The target is a GAF domain-containing protein from Sphingomonas.

Target sequence: MSISFYSVASKPDNESDREKSIARTGILAEPHQEKFHSILDCVRGALHARAAAITIVYQDSTYLVSALGFDAGIYKRSSSLCAHTILSPDSLTVVPDTAADERFAGNPYVDTIEGIRFYIAAPLLDENGAALGALCAFDQKAREVVTEEDRAVLWELKIKAEAIVNSIRGDGEEIPKETLVAPTGVSEAER

Starting nanobody, numbered sequentially along the chain: QVQLVESGGGLVQPGGSLRLSCAASGITGRVLATGWYRQAPGKQRELVARSYGDLVEIYADSVKGRFTISRDNDKSTVYLQMNSLKPEDTAVYYCNIRLDDEETDDVEDSWGQGTQVTVSS

A model of the two together, with the target as the first chain:
């Protein structure tokens, strides 16, 4: 047994269906950052969180296709917190303190100065119920409590985000890596 | 530096109405949420109404249907319309703005000084 300070998320049983659905949406084929900004602002306001993002978990990567308070871009799936969220398509992932959670304690994004200590996410579903990624919020300040109101607002906002994601149309072809979203322009403007 | 100034409070009879205003100045970032809280003597400050952009509004159960939060972005002003006022609505009402502050690079709350609302015959 290798000893890990954090849990690497497995792939869900429906991984092939997820990949086909992501291709159908076209969410990764071109920039879509601004479509989600009003939703991300609401998430940050509701959760009192520094950062919020729309993520898509695809192959070996987690794509932050839209983000505020954190750099959008391409991140490793093996260290992604959202890679866990897609494993539970029917529920929120609520982590008041990541350092106290077996899944995340010791994660490279947690176990660092000013790392992620609070994480909350709702899975983003396609029309068939497959979890493509997440609407998430996170902060370097842990929480003592996450209220039922916090959960309800996030769930409402995830429904709105799903509507946007599912309204985007691709051609259904696998997405070549060279055409994937490179959100450097937005991240640089926000810097 | 963000400054919030509430106005519109006062003494009103039960069943009456008041409209509170909150003028904001010195905003140095994105406004993520606006809200109204109240605090009666000897009690904790409690949420009255909160708005997250134009997408979600939340009201305390005790004021739902009677109070309405709104805003005028051109005037940087947040409002609370209070109808069918009851003696239990008596409190100091505080305006709150939650801001993504460019100077601190963090999400922070700003509070006004409060305005007294008294509902009494």
């Amino acid at each position: 047994m290798s000893i890990s300070f954090y849990s690497v998320a497995s792939k869900p049983d429906n991984e092939s269906d997820r990949e086909k659905s992501i291709a159908r949406t076209g969410i990764l084929a071109e920039p879509h950052q601004e479509k989600f900004h009003s939703i991300l602002d609401c998430v940050r306001g509701a959760l009192h969180a520094r950062a919020a993002a729309i993520t898509i978990v695809y192959q070996d990567s987690t794509y932050l296709v839209s983000a505020l308070g954190f750099d959008a871009g391409i991140y490793k799936r093996s260290s992604s917190l959202c890679a866990h969220t897609i494993l539970s398509p029917d529920s929120l992932t609520v982590v008041p303190d990541t350092a106290a959670d077996e899944r995340f304690a010791g994660n490279p994004y947690v176990d660092t100065i000013e790392g992620i200590r609070f994480y909350i996410a709702a899975p983003l579903l396609d029309e068939n119920g497959a979890a493509l990624g997440a609407l998430c919020a996170f902060d370097q300040k842990a929480r003592e409590v996450v209220t039922e109101e916090d959960r309800a607002v996030l769930w409402e906002l995830k429904i709105k985000a799903e509507a946007i994601v599912n309204s985007i149309r691709g051609d259904g072809e696998e997405i070549p890596k060279e055409t994937l979203v490179a959100p450097t322009g937005v991240s640089e403007a926000e810097r | 530096q963000v400054q919030l100034v509430e106005s519109g409070g006062g003494l009103v009879q039960p069943g009456g109405s008041l409209r509170l205003s909150c003028a904001a100045s010195g905003i140095t970032g994105r406004v993520l949420a606006t809200g109204w809280y109240r605090q009666a003597p000897g009690k904790q400050r409690e949420l009255v109404a909160r708005s997250y952009g134009d997408l979600v509004e939340i009201y305390a159960d005790s004021v739902k249907g009677r109070f309405t939060i709104s805003r005028d972005n051109d005037k940087s002003t947040v409002y609370l319309q209070m109808n069918s006022l009851k003696p239990e609505d008596t409190a100091v009402y505080y305006c709150n703005i939650r801001l993504d502050d460019e100077e601190t690079d963090d999400v922070e709350d700003s509070w006004g000084q409060g305005t007294q609302v008294t509902v009494s015959s």

All structures here, and every gain, loss or tie, were computed rather than measured.

## Variant 1

Changing Tyr52 to Trp in CDR2, with Asp100 to Pro and Asp109 to Trp in CDR3, was predicted to be neutral. Tyr52 had rested against the target's Cys42, Gly45 and Ala46. The larger Trp kept Ala46, reached Val153 and hydrogen-bonded to Glu149. Neither new CDR3 residue made steady contact, and the salt bridge to target Arg44 disappeared. Gains and losses may have cancelled, and the starting design remained the current lead.

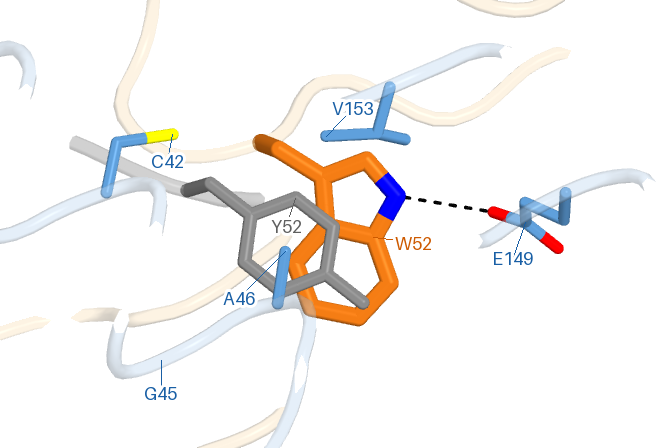
Tyr52 to Trp near target Cys42, Ala46, Glu149 and Val153, with the old side chain gray, the new one orange and target residues blue. Each close-up shows one of several predicted models, with close polar atoms joined by dashes; the text follows the consensus of the predictions, so the two can differ.

## Variant 2

With Arg30 to Tyr in CDR1 and Asp100 to Leu, predicted affinity fell. The original residues had formed salt bridges with target Asp41 and Arg44, respectively, which uncharged replacements cannot do. The model found no reliable placement for this variant, so that explanation is tentative.

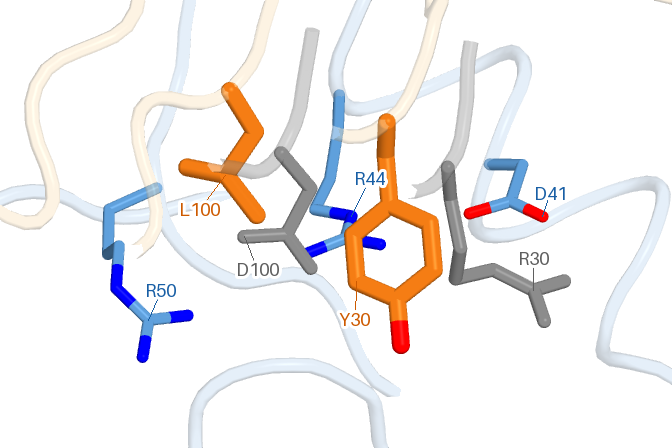
Arg30 to Tyr and Asp100 to Leu, with target Asp41, Arg44 and Arg50.

## Variant 3

Leu32 to Arg, Tyr52 to Leu and Ile58 to Lys made the nanobody much less likely to bind, by the model. All three original side chains had lain against target helices: Leu32 by Asp41, Arg44 and Gly45, Tyr52 by Cys42, and Ile58 by Glu149 and Val153. Adding charges there may have disrupted packing, but the resulting pose was too uncertain to tell.

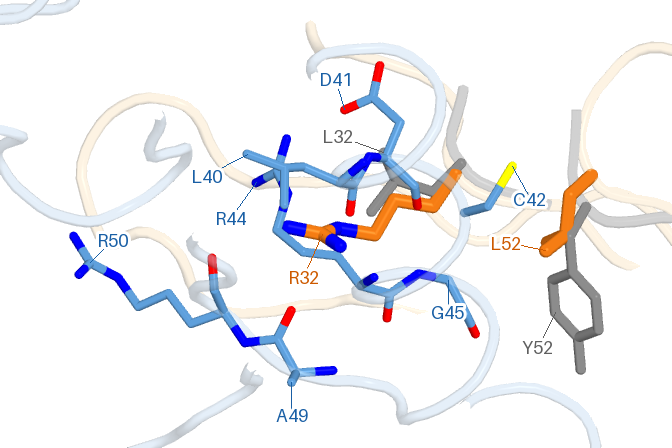
Tyr52 to Leu and Leu32 to Arg, overlaid on the earlier pose near target Asp41, Cys42, Arg44 and Gly45.

## Variant 4

Asp105 to Asn, alone in CDR3, was predicted to be beneficial and gave a new lead. A salt bridge with target Arg50 dwindled to a glancing contact, while binder Leu55 gained contact with target Ser38. These contacts do not readily explain the gain, though evidently the negative charge was dispensable.

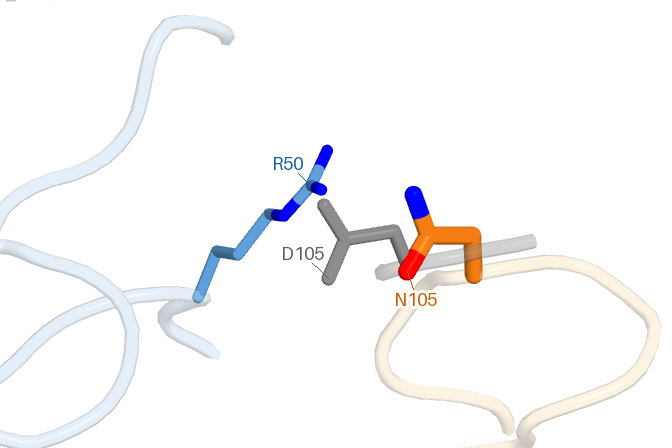
Asp105 to Asn beside target Arg50.

## Variant 5

Predicted affinity rose with Arg30 to Lys and Val56 to Ile, and both were carried forward. Lys30 preserved the salt bridge to target Asp41 and also nestled against that residue. Ile56, in CDR2, covered target Glu156 and Leu157 as Val had, while binder Leu55 lost touch with Leu157 and Lys160. Either conservative substitution could have improved the fit.

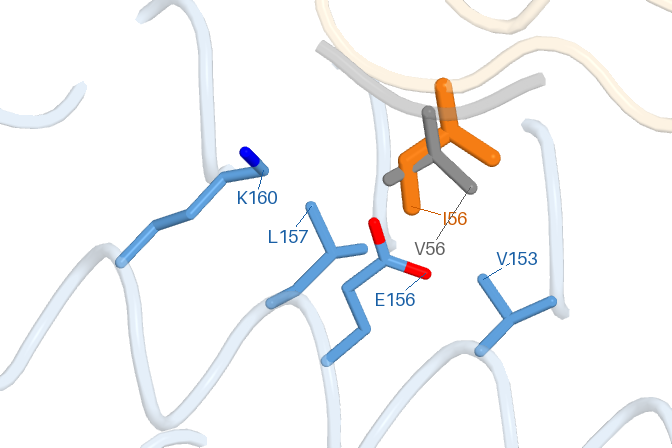
Val56 to Ile among target Val153, Glu156, Leu157 and Lys160.

## Variant 6

Leu32 to Tyr together with Arg98 to Tyr was predicted to be strongly deleterious. Arg98, in CDR3, had hydrogen-bonded to the target's Gly45 backbone and to His48, whereas Tyr98 only leaned on Ala46. Tyr32 kept Gly45 but lost Asp41 and Arg44. The bulky rings probably displaced the nanobody, and new polar contacts with target Glu149 did not compensate.

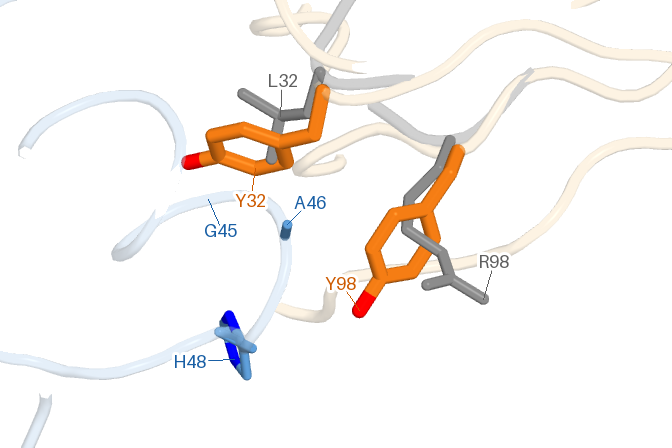
Arg98 to Tyr and Leu32 to Tyr near target Gly45, Ala46 and His48, with the old binder superimposed on the new pose.

## Variant 7

The model judged Tyr52 to Gly plus Asp106 to Leu less likely to bind than the current lead. Without a side chain, position 52 only grazed target Cys42 and no longer covered Gly45 and Ala46. In CDR3, Leu106 gave up a salt bridge with target Lys141. Either loss could account for the decline.

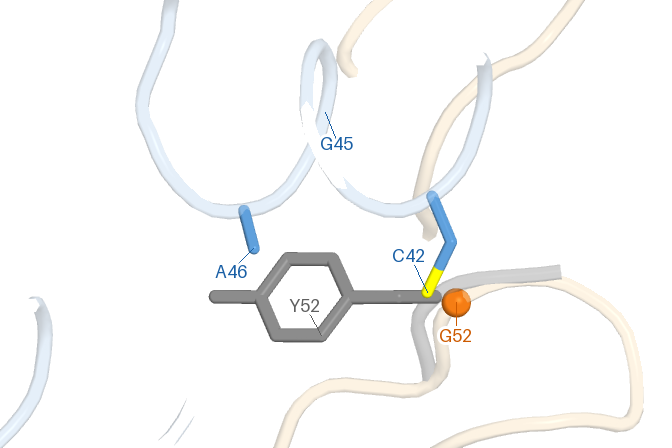
Tyr52 to Gly beside target Cys42, Gly45 and Ala46.

## Variant 8

Arg98 to Thr, Asp106 to Ala and Asp109 to Glu lowered predicted affinity. Thr98 seemed too short to reproduce the arginine's hydrogen bonds, and Ala106 could not pair with target Lys141. The longer Glu109 did hydrogen-bond to target His48, but binder Val107 lost its backbone hydrogen bond to that residue.

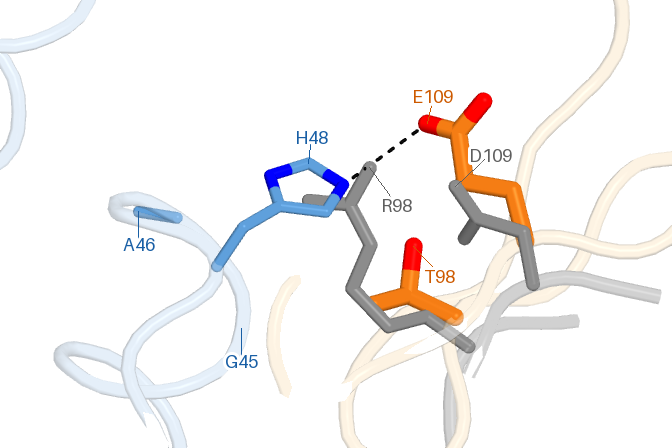
Arg98 to Thr and Asp109 to Glu near target Gly45, Ala46 and His48.

## Variant 9

Ile58 to Leu with Arg98 to Asn was predicted to be deleterious. Leu58, in CDR2, kept target Glu149 and added Val153. Asn98 still hydrogen-bonded to target His48 but no longer reached the Gly45 backbone, and binder Val107 again lost its backbone bond. This hinted that a bond from position 98 to His48 was not enough.

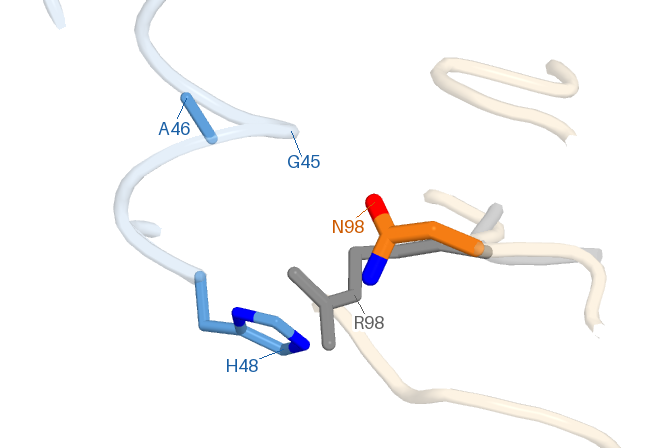
Arg98 to Asn with target Gly45, Ala46 and His48.

## Variant 10

Ala33 to Thr in CDR1 and Glu57 to Thr in CDR2 produced a new lead, more likely to bind by the model. Thr33 reached target Gly45, which Ala had not steadily touched, and binder Tyr52 traded Gly45 for Val153. Position 57 had no lasting contact before or after. Better filling around Gly45 is a plausible cause, although neither substitution was tried alone.

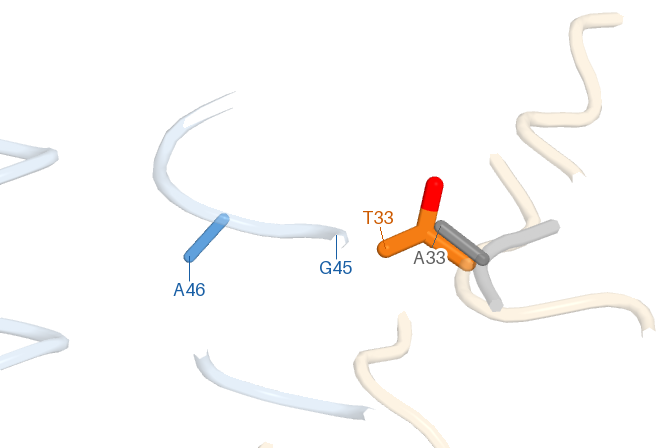
Ala33 to Thr next to target Gly45 and Ala46.

## Variant 11

On its own, Arg98 to Leu caused a large fall in predicted affinity. Leu still lay against target Gly45 and His48, but its hydrocarbon side chain could hydrogen-bond to neither. Binder Val107 also lost its backbone bond to His48. Every replacement at position 98 had forfeited the bond to the Gly45 backbone, suggesting that arginine's long reach and donor groups mattered more than packing.

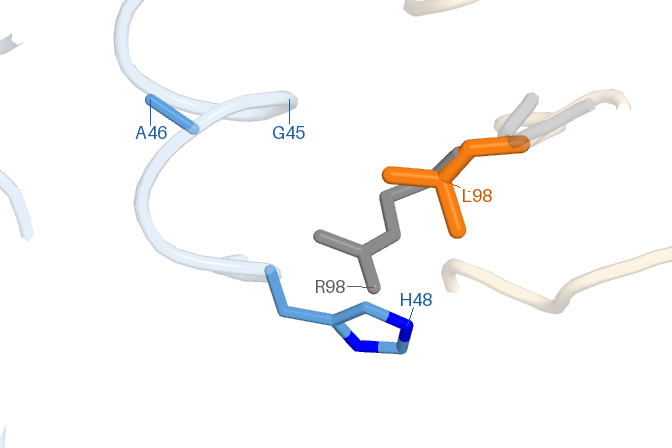
Arg98 to Leu against target Gly45, Ala46 and His48.

## Variant 12

Tyr52 to Trp, Ile56 to Val and Asn105 to Asp were together predicted to be very deleterious, and no dependable pose emerged. In the current lead, Tyr52 contacted target Cys42, Ala46 and Val153, Ile56 contacted Glu156, Leu157 and Lys160, and Asn105 made a backbone hydrogen bond to target Arg50. Two substitutions reversed changes from earlier gains, and Trp52 had appeared in a neutral variant, so the blame cannot be pinned on the larger ring.

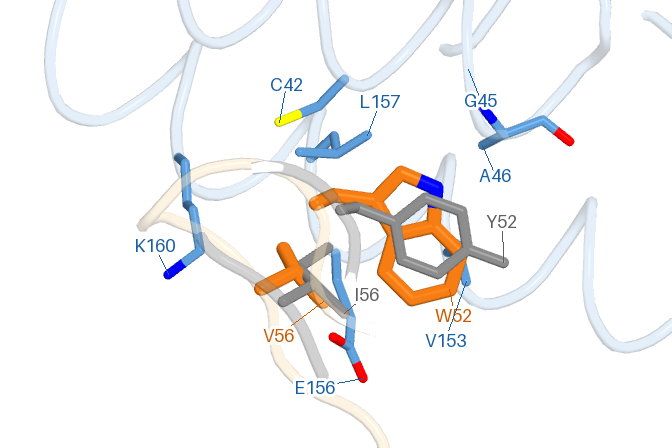
Tyr52 to Trp and Ile56 to Val, with target Cys42, Ala46, Val153, Glu156 and Leu157.

## Variant 13

Predicted affinity dropped steeply with Leu55 to Gly and Ile56 to Lys. Leu55 had sat among target Ser38, Ile39, Cys42 and Lys160, and Gly held none of them. Lys56 formed a salt bridge with target Glu156 but surrendered the packing against Leu157 and Lys160. An exposed ion pair was probably poor compensation for losing this hydrophobic CDR2 patch.

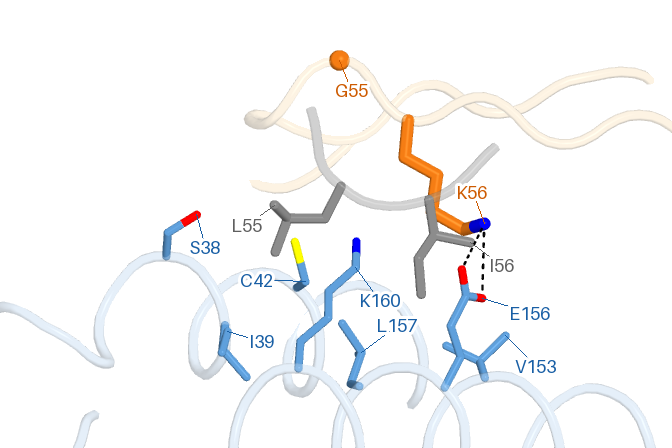
Ile56 to Lys and Leu55 to Gly, with target Ile39, Cys42, Glu156, Leu157 and Lys160.

## Variant 14

Ile58 to Val, Leu99 to Thr and Asp100 to Val were predicted to be beneficial, and this variant became the current lead. Val58 loosened its contact with target Val153, and position 99 still had no steady partner. Val100 replaced the salt bridge to target Arg44 with nonpolar contact. Binder Asn105 now hydrogen-bonded to Arg44, and Thr104 took over the backbone bond to target Arg50. CDR3 may have settled more favorably, even though Arg98 lost its hydrogen bond to His48.

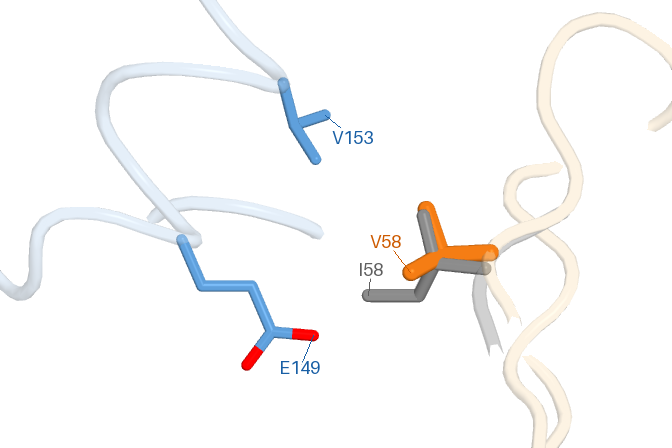
Ile58 to Val beside target Glu149 and Val153.

## Variant 15

Asn105 to His left predicted affinity essentially unchanged, so the current lead stayed. Like Asn, His hydrogen-bonded to target Arg44 and rested against target Arg50 and Gly69. Either polar side chain apparently served.

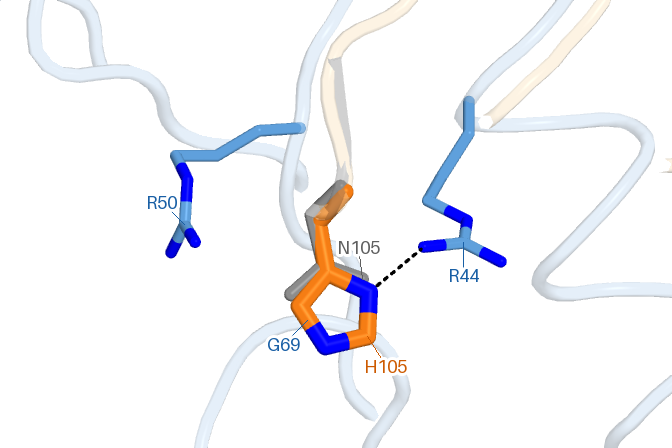
Asn105 to His among target Arg44, Arg50 and Gly69.

## The resulting design

Variant 14 was the best overall, with a confidently modelled interface and far higher predicted affinity than the start. It carried Lys30, Thr33, Ile56, Thr57, Val58, Thr99, Val100 and Asn105.

Its sequence: QVQLVESGGGLVQPGGSLRLSCAASGITGKVLTTGWYRQAPGKQRELVARSYGDLITVYADSVKGRFTISRDNDKSTVYLQMNSLKPEDTAVYYCNIRTVDEETNDVEDSWGQGTQVTVSS

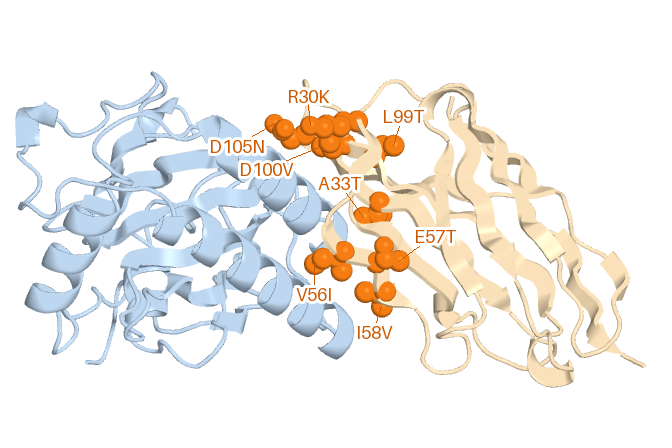
The final complex, with the target pale blue, the binder pale orange and side chains that differ from the start as orange spheres.

The predictions most clearly favor Arg at binder position 98, hydrogen-bonding to the target's Gly45 backbone and lying against His48. At 105, they favor an uncharged polar residue, Asn or His, near target Arg44 and Arg50.

The other preferences come from combined substitutions and are less certain. The target's helical face appears to suit an aromatic residue at binder position 52 and hydrophobic Leu55 and Ile56, together covering Ile39, Cys42, Ala46, Val153 and Leu157. Binder Leu32 and Thr33 fit around target Gly45, Lys30 supplies a positive charge for Asp41, and Val100 rests against Arg44.

The predictions argue against replacing Arg98, stripping the side chains from 52 or 55, or putting bulky or charged residues at 32. They also discourage chasing salt bridges at the expense of packing: those from binder positions 100 and 105 were dispensable, and the one gained at 56 came with a large predicted loss.